# Designing a minibinder for a Bacillales minor capsid protein

The target is a minor capsid protein from Bacillales.

Target sequence: MVRPIPKQLLIHSVQYREYEQNERWGERWLDIVPVINVLVKPSTSLTVTATGEQVNSQSILFLDAKYSKPFVEMKEKSEVIFNGRTMKVNKVSPFYTFDGDLPHHYEVELI

Starting binder: DEEEDEDAEIDTEDIDVYLKVYLYYLKANFKNGKLRTKMERSGGGTTEDEREVEILERLIRALERELDRLLRRMARRRRRRA

Here is the predicted structure of the unmutated complex.
């Protein structure tokens, strides 16, 4: 069976504010939701934002379907707060197992 | 009076190594599942398919051993701080 990301690596918690856009009211960020049992791994790679701008990635956030709570598909432009730093969700990459209809885990690029 | 790092922080290098091996493990499992399903649909598959499954399954077991080894190493490093 395909192993989850080991819980002993999922030692972090973040605060998450989901980005929401509404044609009537424009953009807003929802209330903070704590997300536990995640991993924030530092990163310094170049990446491209949704608007085509080149920036340095600050971190990759890992969520595991078995251990992370809540297991949420984060939205682009959402905010993730970790250790007093506020980062933006730039890209969300779901990973599936062959037999799975739901993601096994997410890799979330933060800028 | 020195500021100390928080307990149990994982070394970035250890994380990177684990995640690289883990990615190969996930890819190998995906390929194996796909190939085995193909073979089941076609009534056993080809000799090449059978050889590829054997190779993939050996690789998966080796990757599992390496993942276990890496986890044990990380656990030992944490205990040094107790």

Every structure and outcome here reflects a computational model's reading of the interface, and none comes from an experiment.

## The helices beside the target's N-terminus

The first step changes tyrosine 25 to glutamine in the binder's first helix, and predicted affinity is much lower. Tyr25 lies against target Val2 and Arg3 and hydrogen bonds to the backbone of Met1 and Arg3. With glutamine, the model cannot place the binder reliably. Glutamine can also form hydrogen bonds, but probably lacks the reach and flat surface needed here. The starting design remains the parent sequence, the best so far and the basis for the next step.

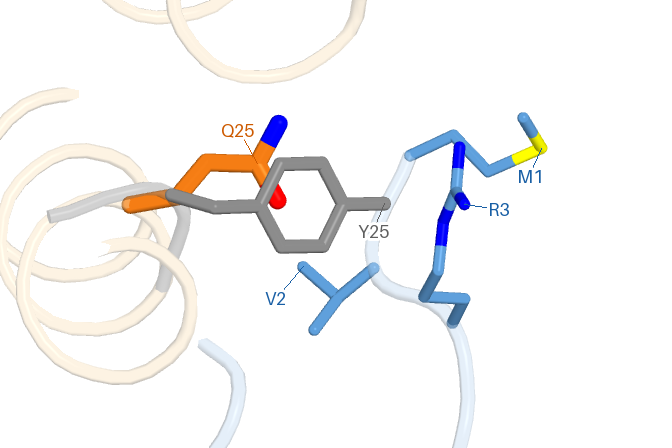
Tyrosine 25 to glutamine, with the old side chain in gray, the new one in orange and target Met1, Val2 and Arg3 in blue. Throughout, dashed lines are the polar contacts of just the one model drawn; a bond that most other predictions lack is treated as absent in the text.

Changing tyrosine 25 to phenylalanine, phenylalanine 30 to methionine and aspartate 68 to tyrosine is predicted to impair binding severely. In the parent sequence, Phe30 meets target Thr97 and Phe98, while Asp68, on the second helix, forms a salt bridge with target Arg3. The variant gives up a hydroxyl, a ring and a charge at these respective positions, and no dependable complex emerges. Any of these losses could be responsible.

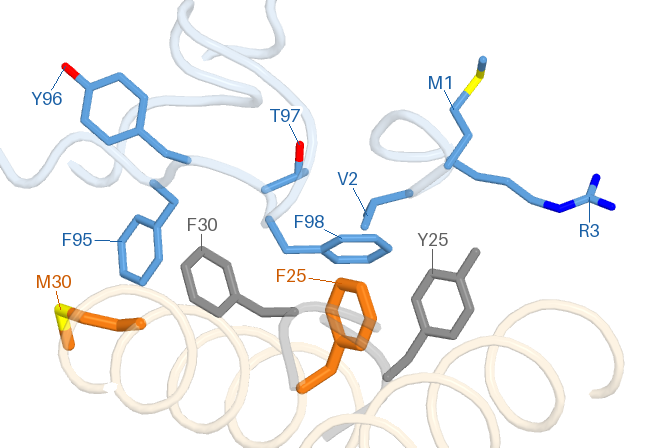
Tyrosine 25 to phenylalanine and phenylalanine 30 to methionine, with target Met1 to Arg3 and Phe95 to Phe98.

With tyrosine 25 to lysine and leucine 26 to tyrosine, the design is far less likely to bind, by the model. Binder Leu26 only grazes target Val2, His104 and His105, and the variant's placement is uncertain. A tyrosine one position along apparently cannot stand in for Tyr25, and lysine may also be repelled by target Arg3.

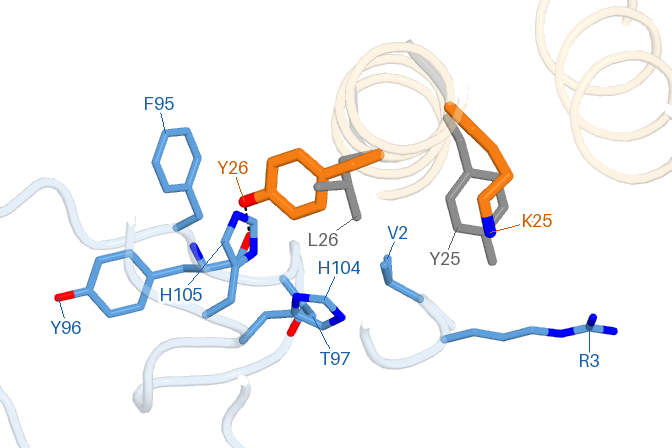
Leucine 26 to tyrosine and tyrosine 25 to lysine, near target Val2, Arg3, Phe95, His104 and His105.

Arginine 78 to threonine, late in the second helix, leaves predicted affinity about the same. The arginine only brushes target Gln8, and threonine makes no lasting contact, so little seems to be at stake in this design. The parent sequence keeps Arg78.

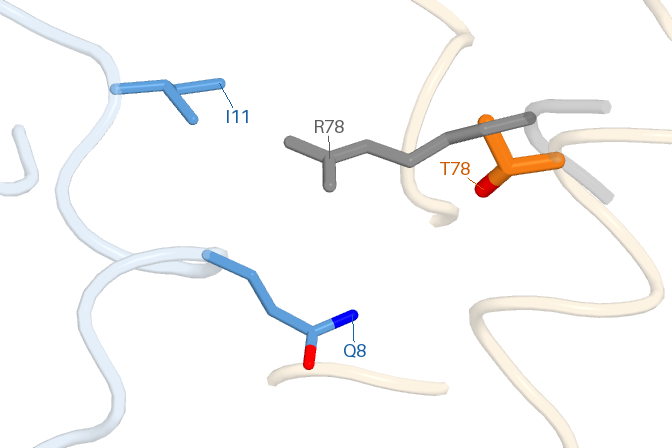
Arginine 78 to threonine, with target Gln8 and Ile11.

The next step combines aspartate 16 to threonine, glutamate 64 to arginine and arginine 78 to lysine, and predicted affinity is far lower. On the first helix, Thr16 still touches target Lys41 but cannot preserve the salt bridge. On the second, Glu64 rests against target Arg3, so arginine there brings like charges together. Lys78 has no stable partner. The poorer charge matching plausibly outweighs new contacts from binder Leu23 to target Phe95 and binder Phe30 to target Tyr96.

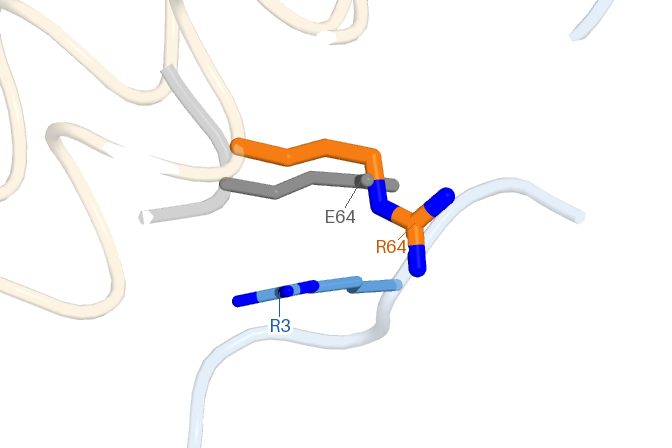
Glutamate 64 to arginine, beside target Arg3.

## Around target Pro6, Leu9 and Phe98

Leucine 19 to alanine together with leucine 71 to alanine is predicted to impair binding. Binder Leu19 reaches target Lys41 and Phe62 from the first helix, and Leu71 covers target Pro6 and Gln8 from the second. Afterwards the binder shifts, with Ala19 meeting target Leu9, Ala71 disengaged and binder Met74 leaving Leu9. Binder Tyr22, Leu26 and Phe30 pick up target Pro6, His105 and Phe95 respectively, which apparently does not repay the lost hydrophobic bulk.

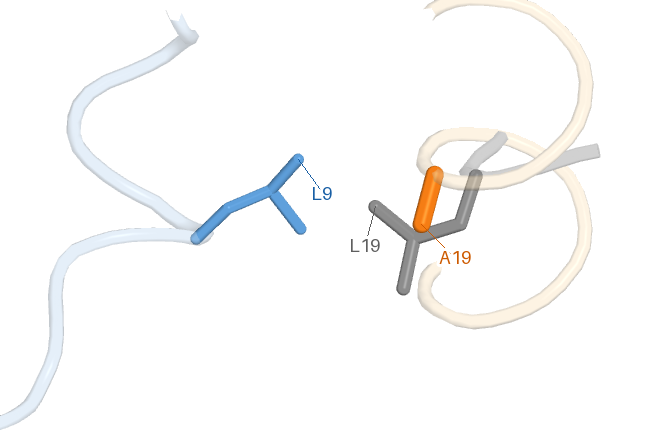
Leucine 19 to alanine near target Leu9, with the old binder laid onto the new pose.

Lysine 34 to asparagine plus leucine 71 to asparagine makes binding much less likely, by the model. Position 34, on the first helix, still contacts target Phe98. Asn71 stays against target Pro6 and now hydrogen bonds to Gln8. The contacts do not explain so large a drop, though asparagine is generally a poor helix former.

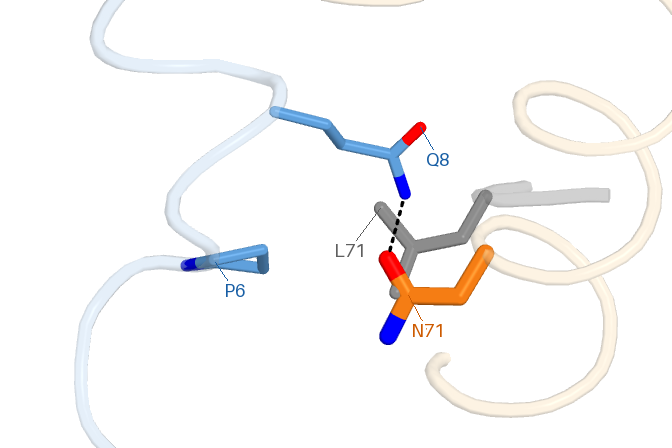
Leucine 71 to asparagine, with target Pro6 and Gln8.

For tyrosine 25 to isoleucine alone, predicted affinity is much lower. The model finds no convincing arrangement for the complex. Isoleucine is hydrophobic, but its short, branched side chain cannot hydrogen bond to the backbone of target Met1 and Arg3, suggesting that greasiness alone is not enough.

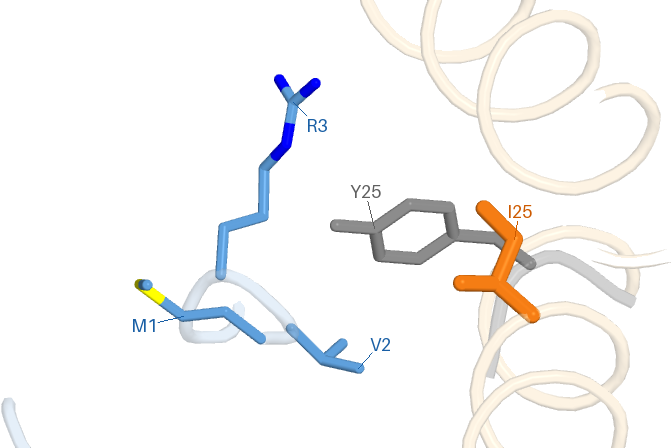
Tyrosine 25 to isoleucine, with target Met1, Val2 and Arg3.

Pairing threonine 37 to isoleucine with aspartate 68 to alanine is predicted to impair binding greatly. Position 37, on the first helix, moves from target Phe98 to Phe95, and Ala68 loses the salt bridge to target Arg3. The repositioned binder gains contacts with target Leu39, Pro6 and Phe62, but Tyr25 loses its bond to target Met1, and Leu71 and Met74 release target Pro6 and Leu9. Asp68 may anchor the second helix, although this step does not isolate it.

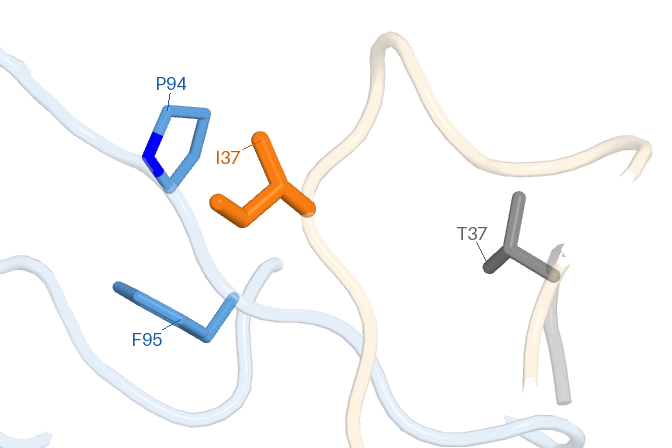
Threonine 37 to isoleucine near target Pro4's distant counterpart Pro94 and Phe95, with the old binder laid onto the new pose.

Leucine 26 to valine with leucine 71 to methionine leaves predicted binding essentially unchanged. Val26 remains only loosely in touch with the target, while Met71 keeps target Pro6 and trades Gln8 for Leu9. Binder Tyr22, Leu23 and Phe30 add contacts with target Arg3, Phe95 and Tyr96, without evident benefit. These hydrophobic replacements seem tolerated, but neither is kept, and the parent sequence is still the starting design.

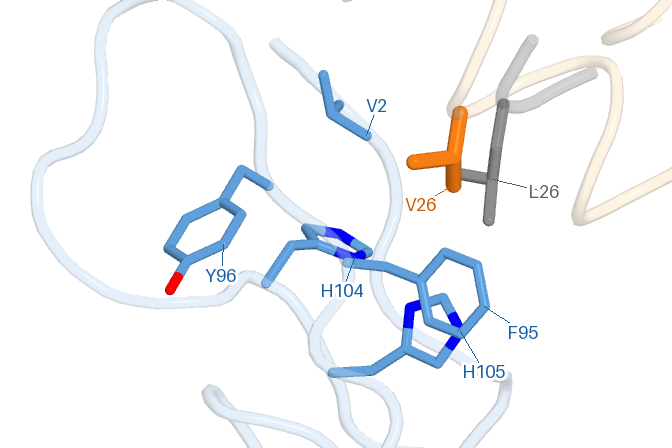
Leucine 26 to valine, among target Val2, Phe95, Tyr96, His104 and His105.

## The target's Tyr96 loop and Phe62 patch

Phenylalanine 30 to tryptophan, on the first helix, is predicted to improve binding. The larger ring retains target Thr97 and Phe98 and extends to Tyr96. As the only replacement, it earns the credit, probably because an indole covers more of this aromatic loop. Trp30 enters the parent sequence.

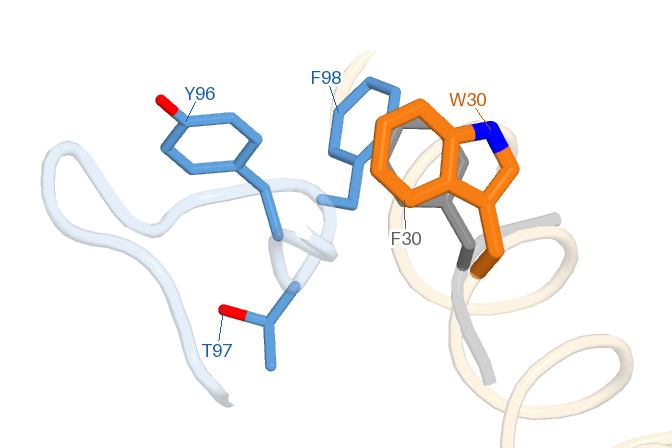
Phenylalanine 30 to tryptophan, with target Tyr96, Thr97 and Phe98.

With tyrosine 18 to phenylalanine and leucine 19 to phenylalanine, predicted affinity is higher again. Phe18 sits against target Pro6 and Leu9 just as tyrosine does, so the hydroxyl looks dispensable. Position 19 keeps target Phe62 and exchanges Leu9 and Lys41 for Ile5 and Leu39, a nonpolar setting that should suit a ring. Binder Ile10 gains target Leu9 and Ile11, binder Ile15 moves from Leu9 to Lys41, and binder Tyr22 loses its packing against target Pro4. Both replacements are carried forward, their separate contributions unknown.

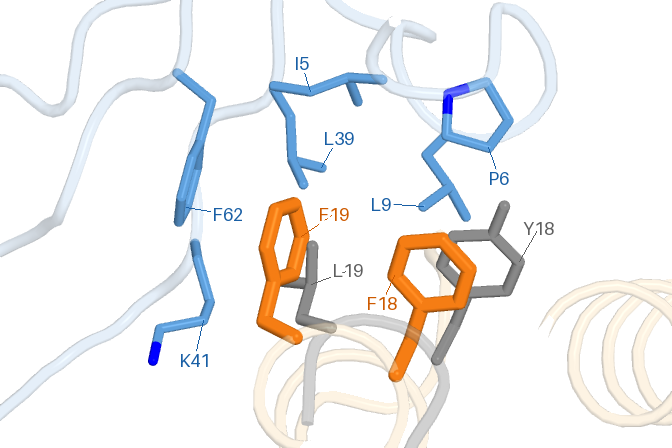
Leucine 19 to phenylalanine and tyrosine 18 to phenylalanine, with target Ile5, Pro6, Leu9, Leu39, Lys41 and Phe62.

## Along the target from Val2 to Ile11

Combining phenylalanine 19 to valine, tyrosine 22 to glutamate and aspartate 68 to arginine leaves the design far less likely to bind, by the model. In the parent sequence, Tyr22 on the first helix leans on target Ile5 and hydrogen bonds to the backbone of Arg3, Pro4 and Ile5. The variant cannot be positioned with confidence. Lost bulk at 19, a charge in nonpolar surroundings at 22 and repulsion between binder Arg68 and target Arg3 are all plausible causes.

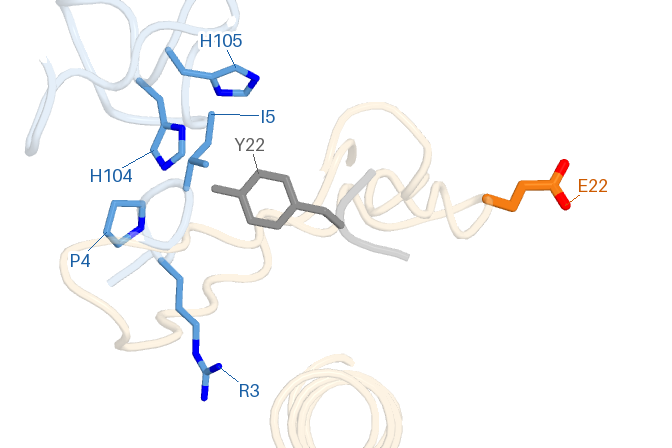
Tyrosine 22 to glutamate near target Arg3, Pro4, Ile5, His104 and His105, with the variant laid onto the earlier design's pose.

Asparagine 29 to glutamine and methionine 74 to phenylalanine, on the first and second helices, together lower predicted affinity. Each keeps its target partner, Val2 and Leu9 respectively, but a backbone hydrogen bond between binder Leu71 and target Gln8 disappears. The larger side chains may disturb the fit without reaching anything new.

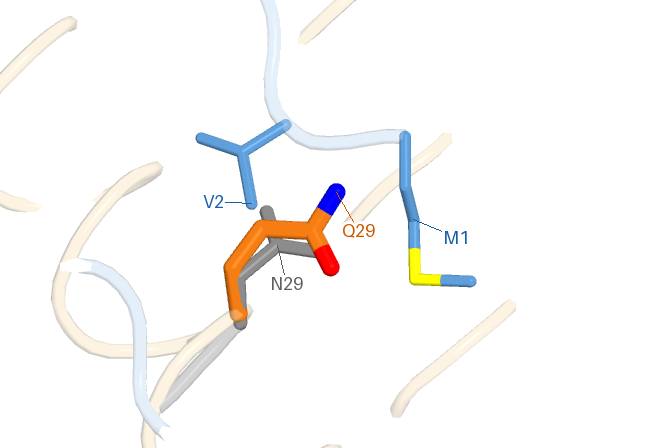
Asparagine 29 to glutamine, with target Met1 and Val2.

Changing tyrosine 25 to asparagine, glutamate 64 to valine and arginine 78 to alanine is predicted to impair binding sharply. Asn25 merely skims target Val2 and loses the bond to the Arg3 backbone. Val64 forfeits the salt bridge that Glu64 makes with target Arg3 in this parent sequence, and Ala78 drops faint contacts with target Gln8 and Ile11. Binder Leu23 and Leu26 gain packing, but the loosened hold on Arg3 probably matters more.

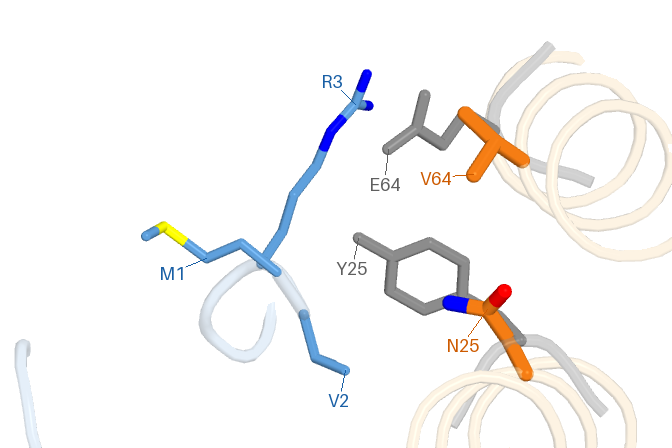
Tyrosine 25 to asparagine and glutamate 64 to valine, with target Met1, Val2 and Arg3.

With isoleucine 10 to phenylalanine, tyrosine 22 to phenylalanine and arginine 79 to alanine, the design is more likely to bind, by the model. Phe10, in the loop before the first helix, keeps target Leu9 and Ile11. Phe22 surrenders tyrosine's hydrogen bonds and nestles against target Pro4, Ile5 and His104, while position 79 on the second helix has no consistent partner either way. Binder Leu23, Leu26 and Arg78 gain target Phe95, His104 and Ile11, although the backbone bond between Leu71 and target Gln8 goes. Broader packing may outweigh the lost bonds, but no single replacement can be credited. All three are kept.

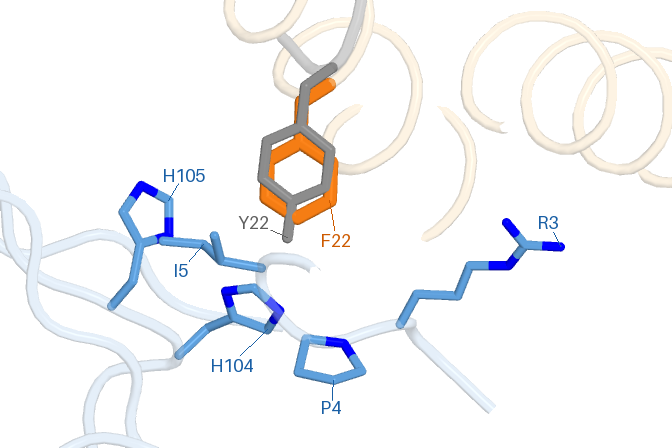
Tyrosine 22 to phenylalanine, with target Arg3, Pro4, Ile5, His104 and His105.

## The whole interface

The best design carries Phe10, Phe18, Phe19, Phe22, Trp30 and Ala79. Its predicted affinity is far higher than the starting binder's, and its interface is modelled with confidence.

Best binder: DEEEDEDAEFDTEDIDVFFKVFLYYLKANWKNGKLRTKMERSGGGTTEDEREVEILERLIRALERELDRLLRRMARRRARRA

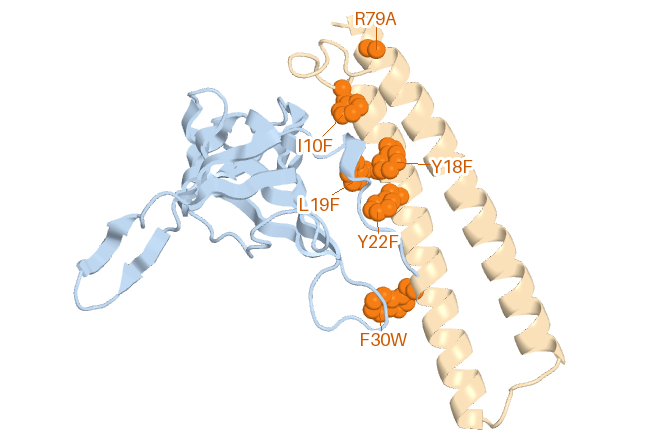
The whole final complex, with the target in pale blue, the binder in pale orange and side chains that differ from the start as orange spheres.

The predictions favor a binder with an aromatic face. Phenylalanines at 18, 19 and 22 cover target Pro4, Ile5, Pro6, Leu9 and Phe62, and a hydrophobic residue at 10 extends that cover to Ile11. Tryptophan at 30, the only gain traced to a single replacement, spans the target's Tyr96 to Phe98 loop. On the second helix, leucine or methionine at 71 and methionine at 74 suit the target's Pro6 and Leu9 surface.

Around that face, the model prefers tyrosine at 25 against the target's N-terminus, and every variant lacking it has much lower predicted affinity. It also favors acidic residues at 16, opposite target Lys41, and at 64 and 68, opposite target Arg3, though that evidence comes from combined replacements. With the same caution, the predictions argue against positive charges near Arg3, small side chains at 19, a charge at 22, and small or polar ones at 71.